Client: The target is UPF0250 protein CMK43_07950 from Cellvibrionales, or possibly one domain of it: MRETPPLLEFPCSYPIKILGEKNPDLREQIVSVIKKHSSTFDDQLTKIRQSRKGRWQSITIVLHATGEHQIKAIYDDLSHNPLVRMVL

The starting binder is this nanobody: EVQLAESGGGLVEPGGSLRLSCAASGRTSSYPILGWGRQAPGKQRELVATINIFRPPNYVDSVKGRFTISRDNAKNTVYLQMNSLKPEDTAVYYCNAQRWDSSLDLRSSWGQGTQVTVSS

Where do they meet?

Consultant: The binder's CDR2 loop lies against target L8, Y14 and the helix bearing E68, I71 and Y75. CDR3 covers strand residues including target P15, K17, K47 and R49, while all three loops and the framework surround the target's C-terminal stretch, R85 to L88. Numbering is sequential along each chain, with no antibody scheme. All structures and binding effects here are predictions, so experiments could disagree.

Client: What does I53→P do in the binder's CDR2?

Consultant: It is predicted to be tolerated. Isoleucine only grazes target P6, whereas proline rests against target L7 and makes a backbone hydrogen bond to Y14. However, binder L47 and T50 lose their contacts with the target's C-terminal stretch, which may offset the gain. The starting design remains the template, meaning the best design so far.

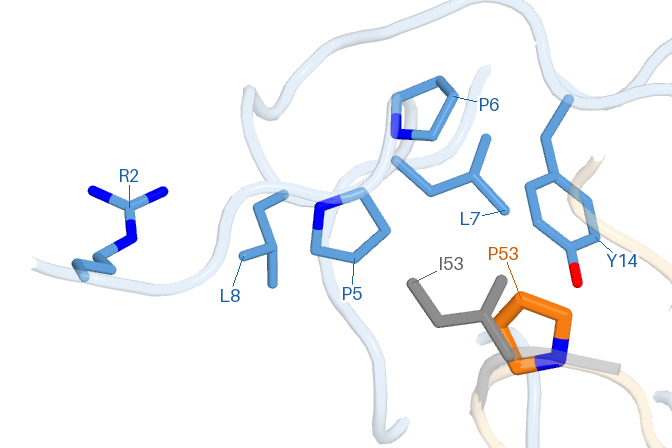
I53→P near target P6, L7 and Y14, with the old side chain gray, the new one orange and target residues blue. In every panel, a dashed line is a polar contact in that particular model; some don't hold up in repeat predictions, and the text doesn't count them.

Client: And L104→R, in CDR3?

Consultant: Expected affinity stays about the same. Leucine touches target P15, while arginine touches target V62, plausibly through the hydrocarbon part of its side chain. Binder L47 also loses contact with target M86. The template keeps leucine.

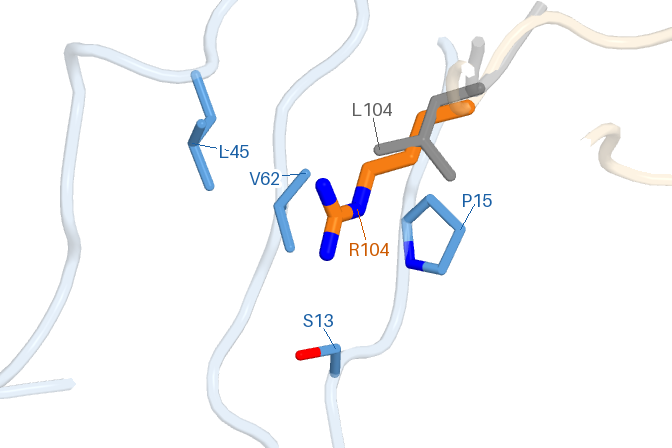
L104→R with target P15 and V62.

Client: What about L104→G?

Consultant: That is predicted to be severely damaging. The contact with target P15 gives way to a complex that cannot be modelled reliably. Since arginine is tolerated, the position may need a substantial side chain, or glycine may leave the loop too flexible.

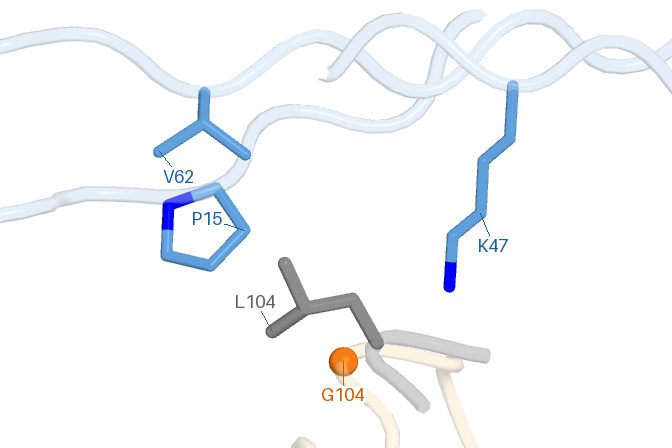
L104→G with target P15, K47 and V62.

Client: How does F54→W fare in CDR2?

Consultant: It comes out neutral in the predictions and is not kept. The larger ring stays on target L8 but exchanges E68 and I71 for P6 and Y14. Elsewhere, binder R55 gains packing with target L88 and binder N58 a hydrogen bond to target Y75, while binder W100 loses target I16. Contacts shift without a net benefit.

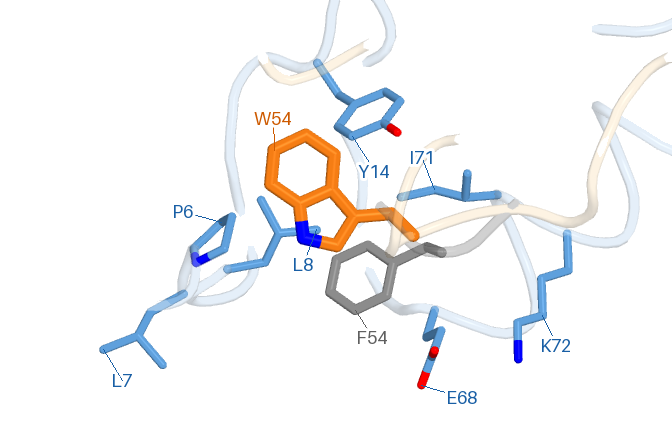
F54→W among target P6, L8, Y14, E68 and I71.

Client: What happens with W100→D in CDR3?

Consultant: It is expected to reduce affinity sharply. Tryptophan spans target P15, I16, K17 and T60, and the aspartate candidate has no dependable binding arrangement. A small, charged group probably cannot replace that broad ring, even with a lysine nearby.

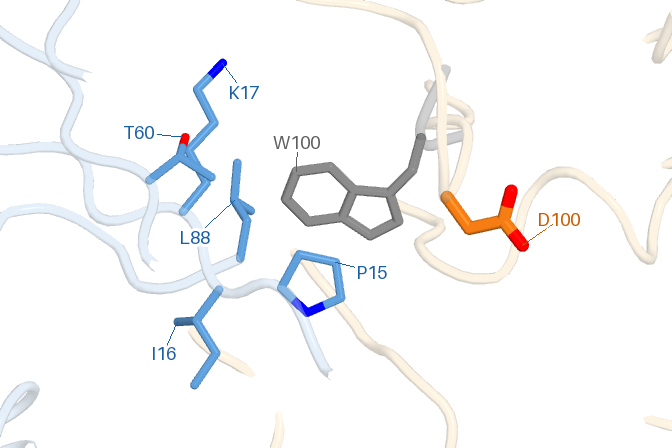
W100→D laid onto the earlier design's pose, beside target P15, I16, K17 and T60.

Client: And N58→Q in CDR2?

Consultant: This change is predicted to be advantageous. Asparagine leans on target M86, whereas glutamine hydrogen-bonds to target S79 and the backbone of V87. One extra methylene seems to bring the amide within reach of those partners. This candidate becomes the template.

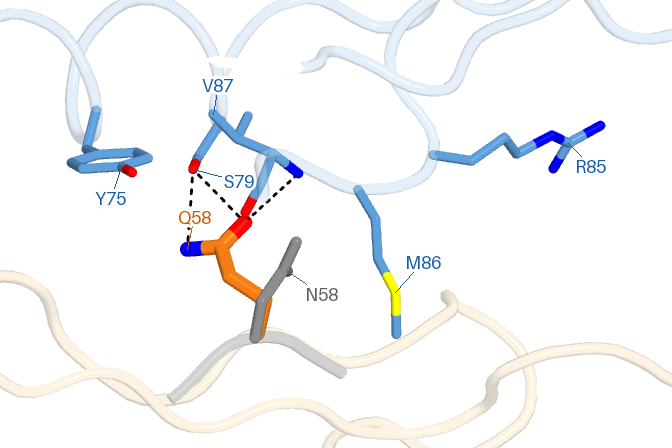
N58→Q with target S79, M86 and V87.

Client: What follows from L106→Q in CDR3?

Consultant: A large loss of affinity is expected. Leucine sits against target K17 and L88; with glutamine, the binder's placement becomes uncertain. A polar amide likely suits the lysine's hydrocarbon stem and the target leucine poorly.

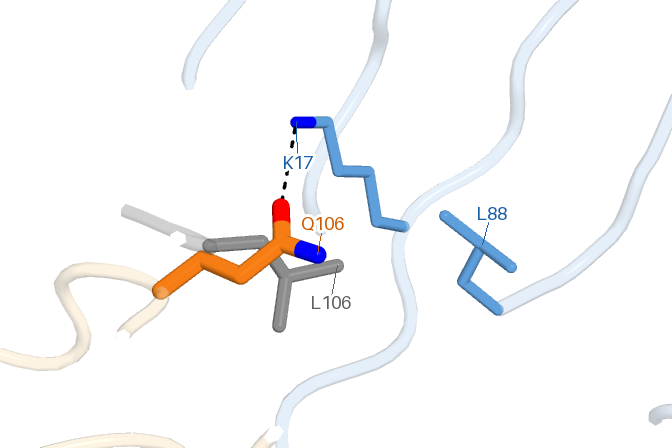
L106→Q beside target K17 and L88.

Client: How about R55→K in CDR2?

Consultant: Lysine is predicted to be tolerated. It preserves the positive charge and the contact with target Y75, adding packing with target Y14 and a hydrogen bond to the L88 backbone. Those additions bring no clear benefit, so the template is unchanged.

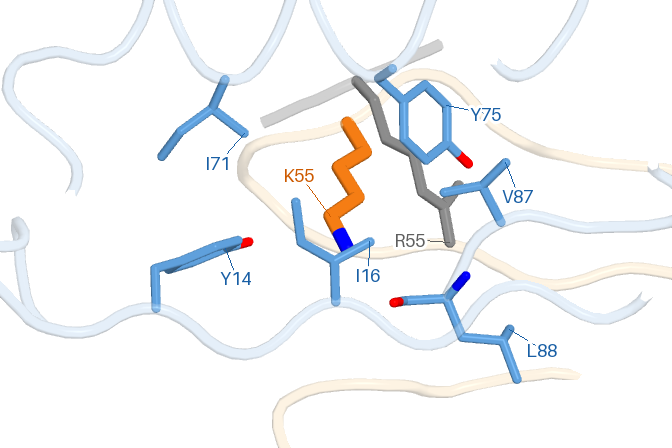
R55→K with target Y14, Y75 and L88.

Client: What does F54→L do?

Consultant: It leaves predicted affinity essentially level. In this template phenylalanine touches target L8 and E68. Leucine, also hydrophobic, retains both and adds target Y14 and I71, while binder R55 picks up target L88. The ring appears dispensable, but this candidate is not adopted.

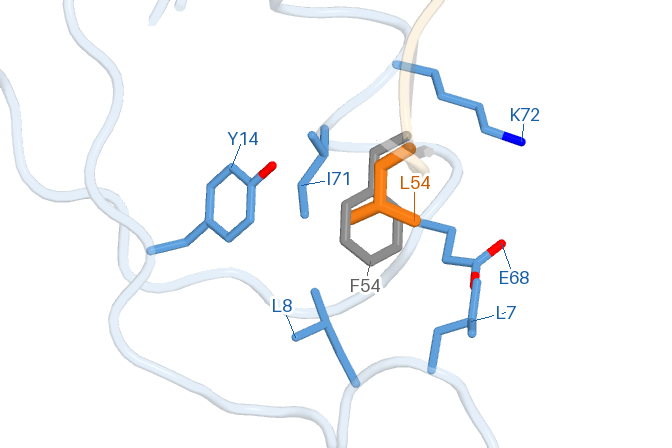
F54→L among target L8, Y14, E68 and I71.

Client: And S103→N in CDR3?

Consultant: The prediction is that it is tolerated, without displacing the template. Both residues hydrogen-bond to target K47 through their own backbone, which may explain why the side chain matters little. Binder R55 again gains contact with target L88.

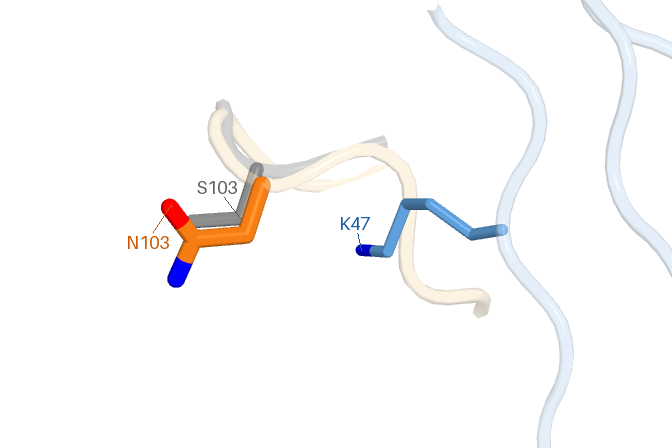
S103→N beside target K47.

Client: What about R55→D?

Consultant: It is expected to enhance affinity, and it joins Q58 in the template. Arginine lies against target Y75, while aspartate has no lasting target contact. Its neighbours engage instead: binder N52 packs and hydrogen-bonds with target Y75, and binder I53 meets target L8. Removing a long, positive side chain, which lysine still supplies, may let CDR2 settle more favorably.

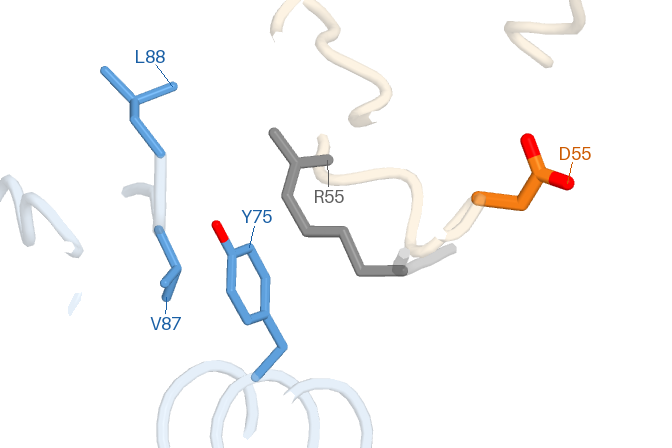
R55→D with target Y75, V87 and L88.

Client: How does N52→P fare in that loop?

Consultant: It is predicted to be highly damaging, with no trustworthy bound structure. Proline lacks the amide of asparagine, which hydrogen-bonds and packs with target Y75, and it also restricts the backbone. Either difference could be responsible.

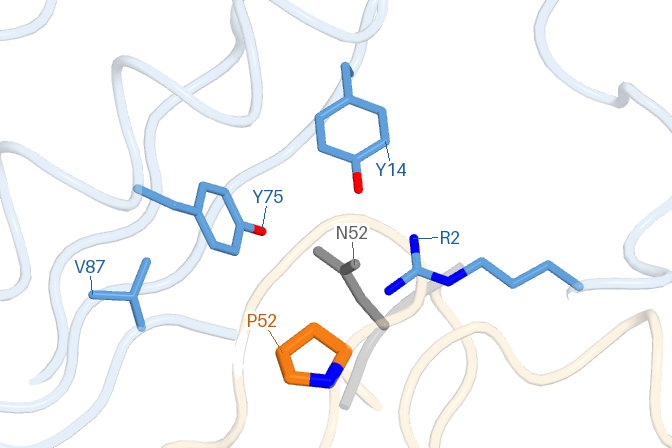
N52→P near target Y14 and Y75.

Client: And I33→N, in CDR1?

Consultant: That change is expected to reduce affinity. Isoleucine nestles against target L88, which asparagine hardly reaches, and binder I53 loses target L8 as well. The target's terminal leucine seems to prefer a hydrophobic partner.

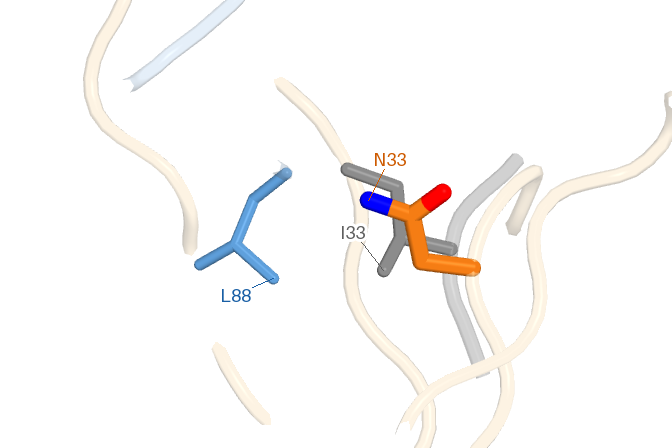
I33→N beside target L88.

Client: What comes of D105→G in CDR3?

Consultant: Predicted affinity falls steeply. Aspartate forms salt bridges with target K47 and R49, and the glycine candidate cannot be placed with confidence. Losing the charge pairing is the likely cause, although a looser loop could contribute.

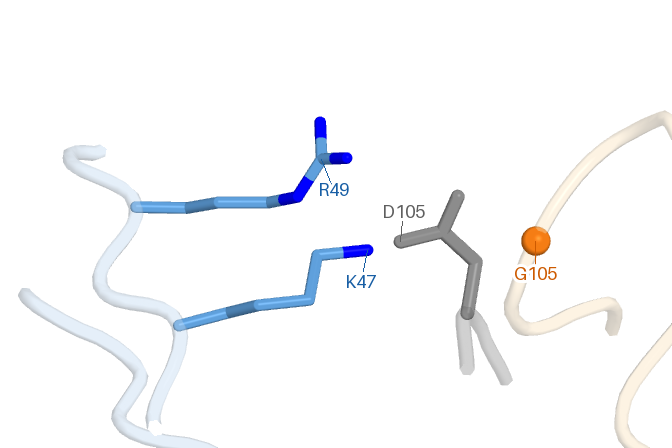
D105→G laid onto the earlier design's pose, beside target K47 and R49.

Client: What about Q58→G?

Consultant: Glycine is predicted to be tolerated. Glutamine here touches target V87 and hydrogen-bonds to its backbone, while glycine merely brushes target M86. The contacts don't explain why this costs so little, and it casts doubt on hydrogen bonding as the whole reason for glutamine's earlier gain. The template retains Q58.

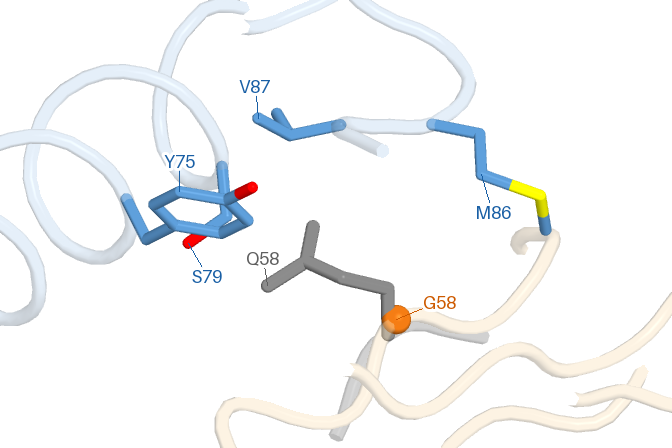
Q58→G with target M86 and V87.

Client: What does F54→L do on the current template?

Consultant: Here it is predicted to be advantageous, and it is carried forward. Phenylalanine now touches target L8, F10, Y14, E68, I71 and K72; leucine keeps only L8, E68 and I71. The same change is neutral when the binder has R55, so D55 may seat the loop in a way that suits a smaller side chain. More contacts need not mean a better fit.

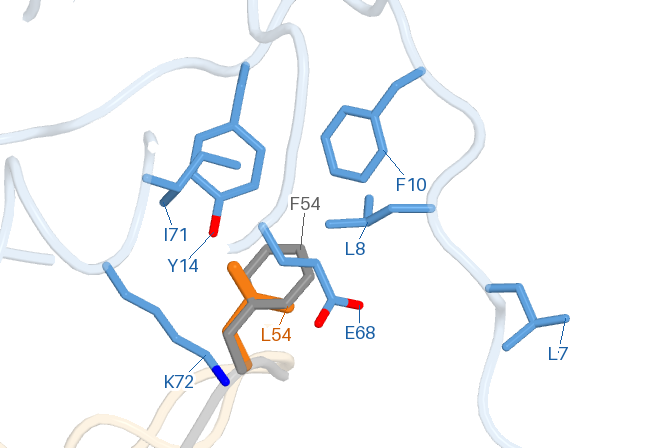
F54→L among target L8, F10, Y14, E68, I71 and K72.

Client: And P56→I, also in CDR2?

Consultant: Isoleucine is expected to enhance affinity and enters the template. It keeps proline's contact with target Y75 and extends to K72, one helical turn away, while binder N52 gains a hydrogen bond to target Y14. Wider nonpolar coverage of the helix and a freer backbone may both help.

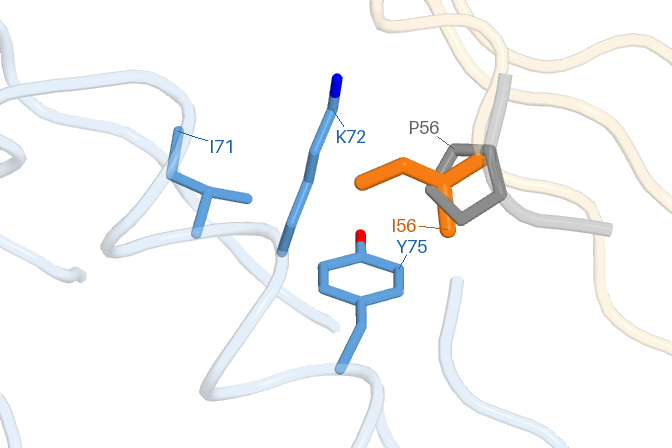
P56→I against target I71, K72 and Y75.

Client: How about S103→A?

Consultant: No real change in affinity is expected, and serine stays. Alanine preserves the backbone hydrogen bond to target K47, as asparagine does, suggesting that the hydroxyl is unnecessary.

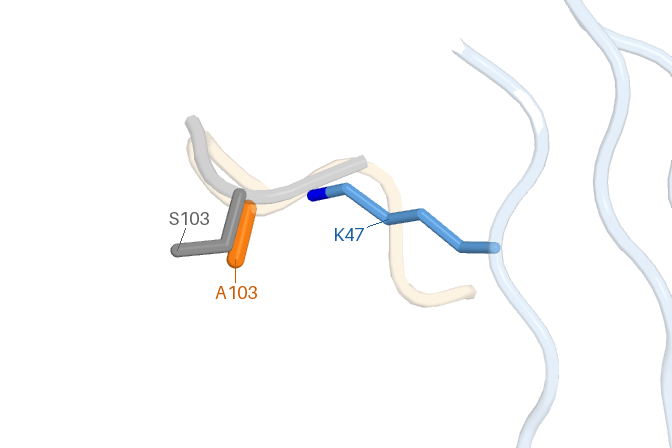
S103→A beside target K47.

Client: What happens with T50→K in CDR2?

Consultant: It is predicted to be damaging. Like threonine, lysine touches target M86 and L88, but the binder's framework loses both the E46 salt bridge and the V60 contact with target R85. Binder Q58 also trades target Y75 for M86. The longer, positive side chain may crowd this region or repel the target's arginine.

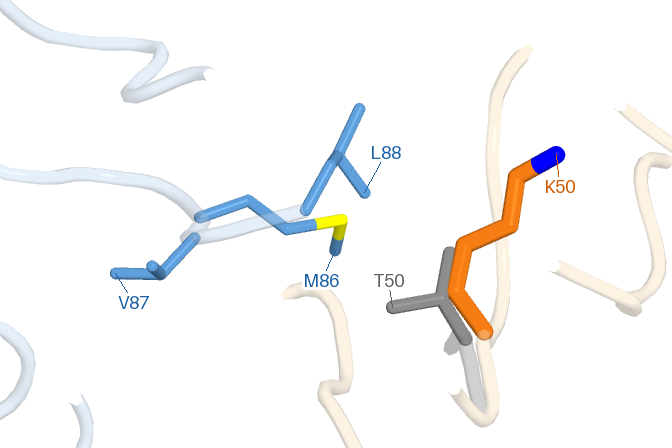
T50→K with target M86, V87 and L88.

Client: Which design is best overall?

Consultant: The one carrying F54→L + R55→D + P56→I + N58→Q: EVQLAESGGGLVEPGGSLRLSCAASGRTSSYPILGWGRQAPGKQRELVATINILDIPQYVDSVKGRFTISRDNAKNTVYLQMNSLKPEDTAVYYCNAQRWDSSLDLRSSWGQGTQVTVSS

It is predicted to be far better than the starting design, with a confidently modelled interface. All four changes lie in CDR2.

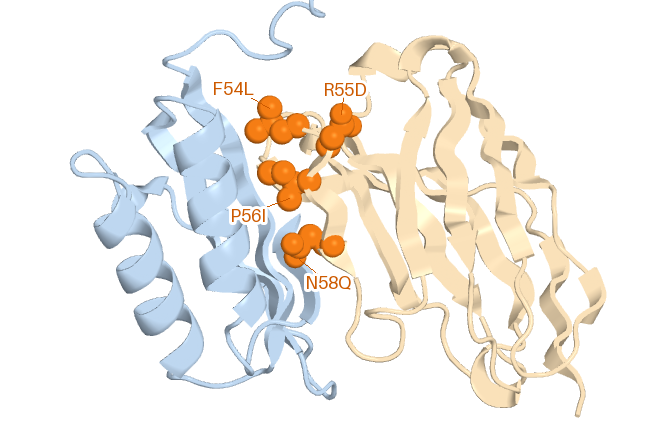
The whole final complex, with the target pale blue, the binder pale orange and side chains that differ from the start as orange spheres.

Client: So what does this target want from a binder?

Consultant: In CDR3, the predictions favor a broad aromatic at 100 over target P15, K17 and T60, an acid at 105 facing target K47 and R49, and a hydrophobic residue at 106 against target K17 and L88. Binder position 104 accepts leucine or arginine, and 103, which bonds through its backbone, accepts serine, asparagine or alanine.

Along the target's C-terminal stretch, they favor the binder's nonpolar I33 and compact T50, with its E46 paired to target R85. At binder 58, glutamine is preferred to asparagine, though glycine does about as well as glutamine.

Around the helix, they favor binder N52 hydrogen-bonding to target Y14 and Y75, a short, acidic D55 and, alongside it, aliphatic L54 and I56. They argue against proline at binder 52, lysine at 50, glycine at 104 or 105, and the polar replacements tried at 33, 100 and 106.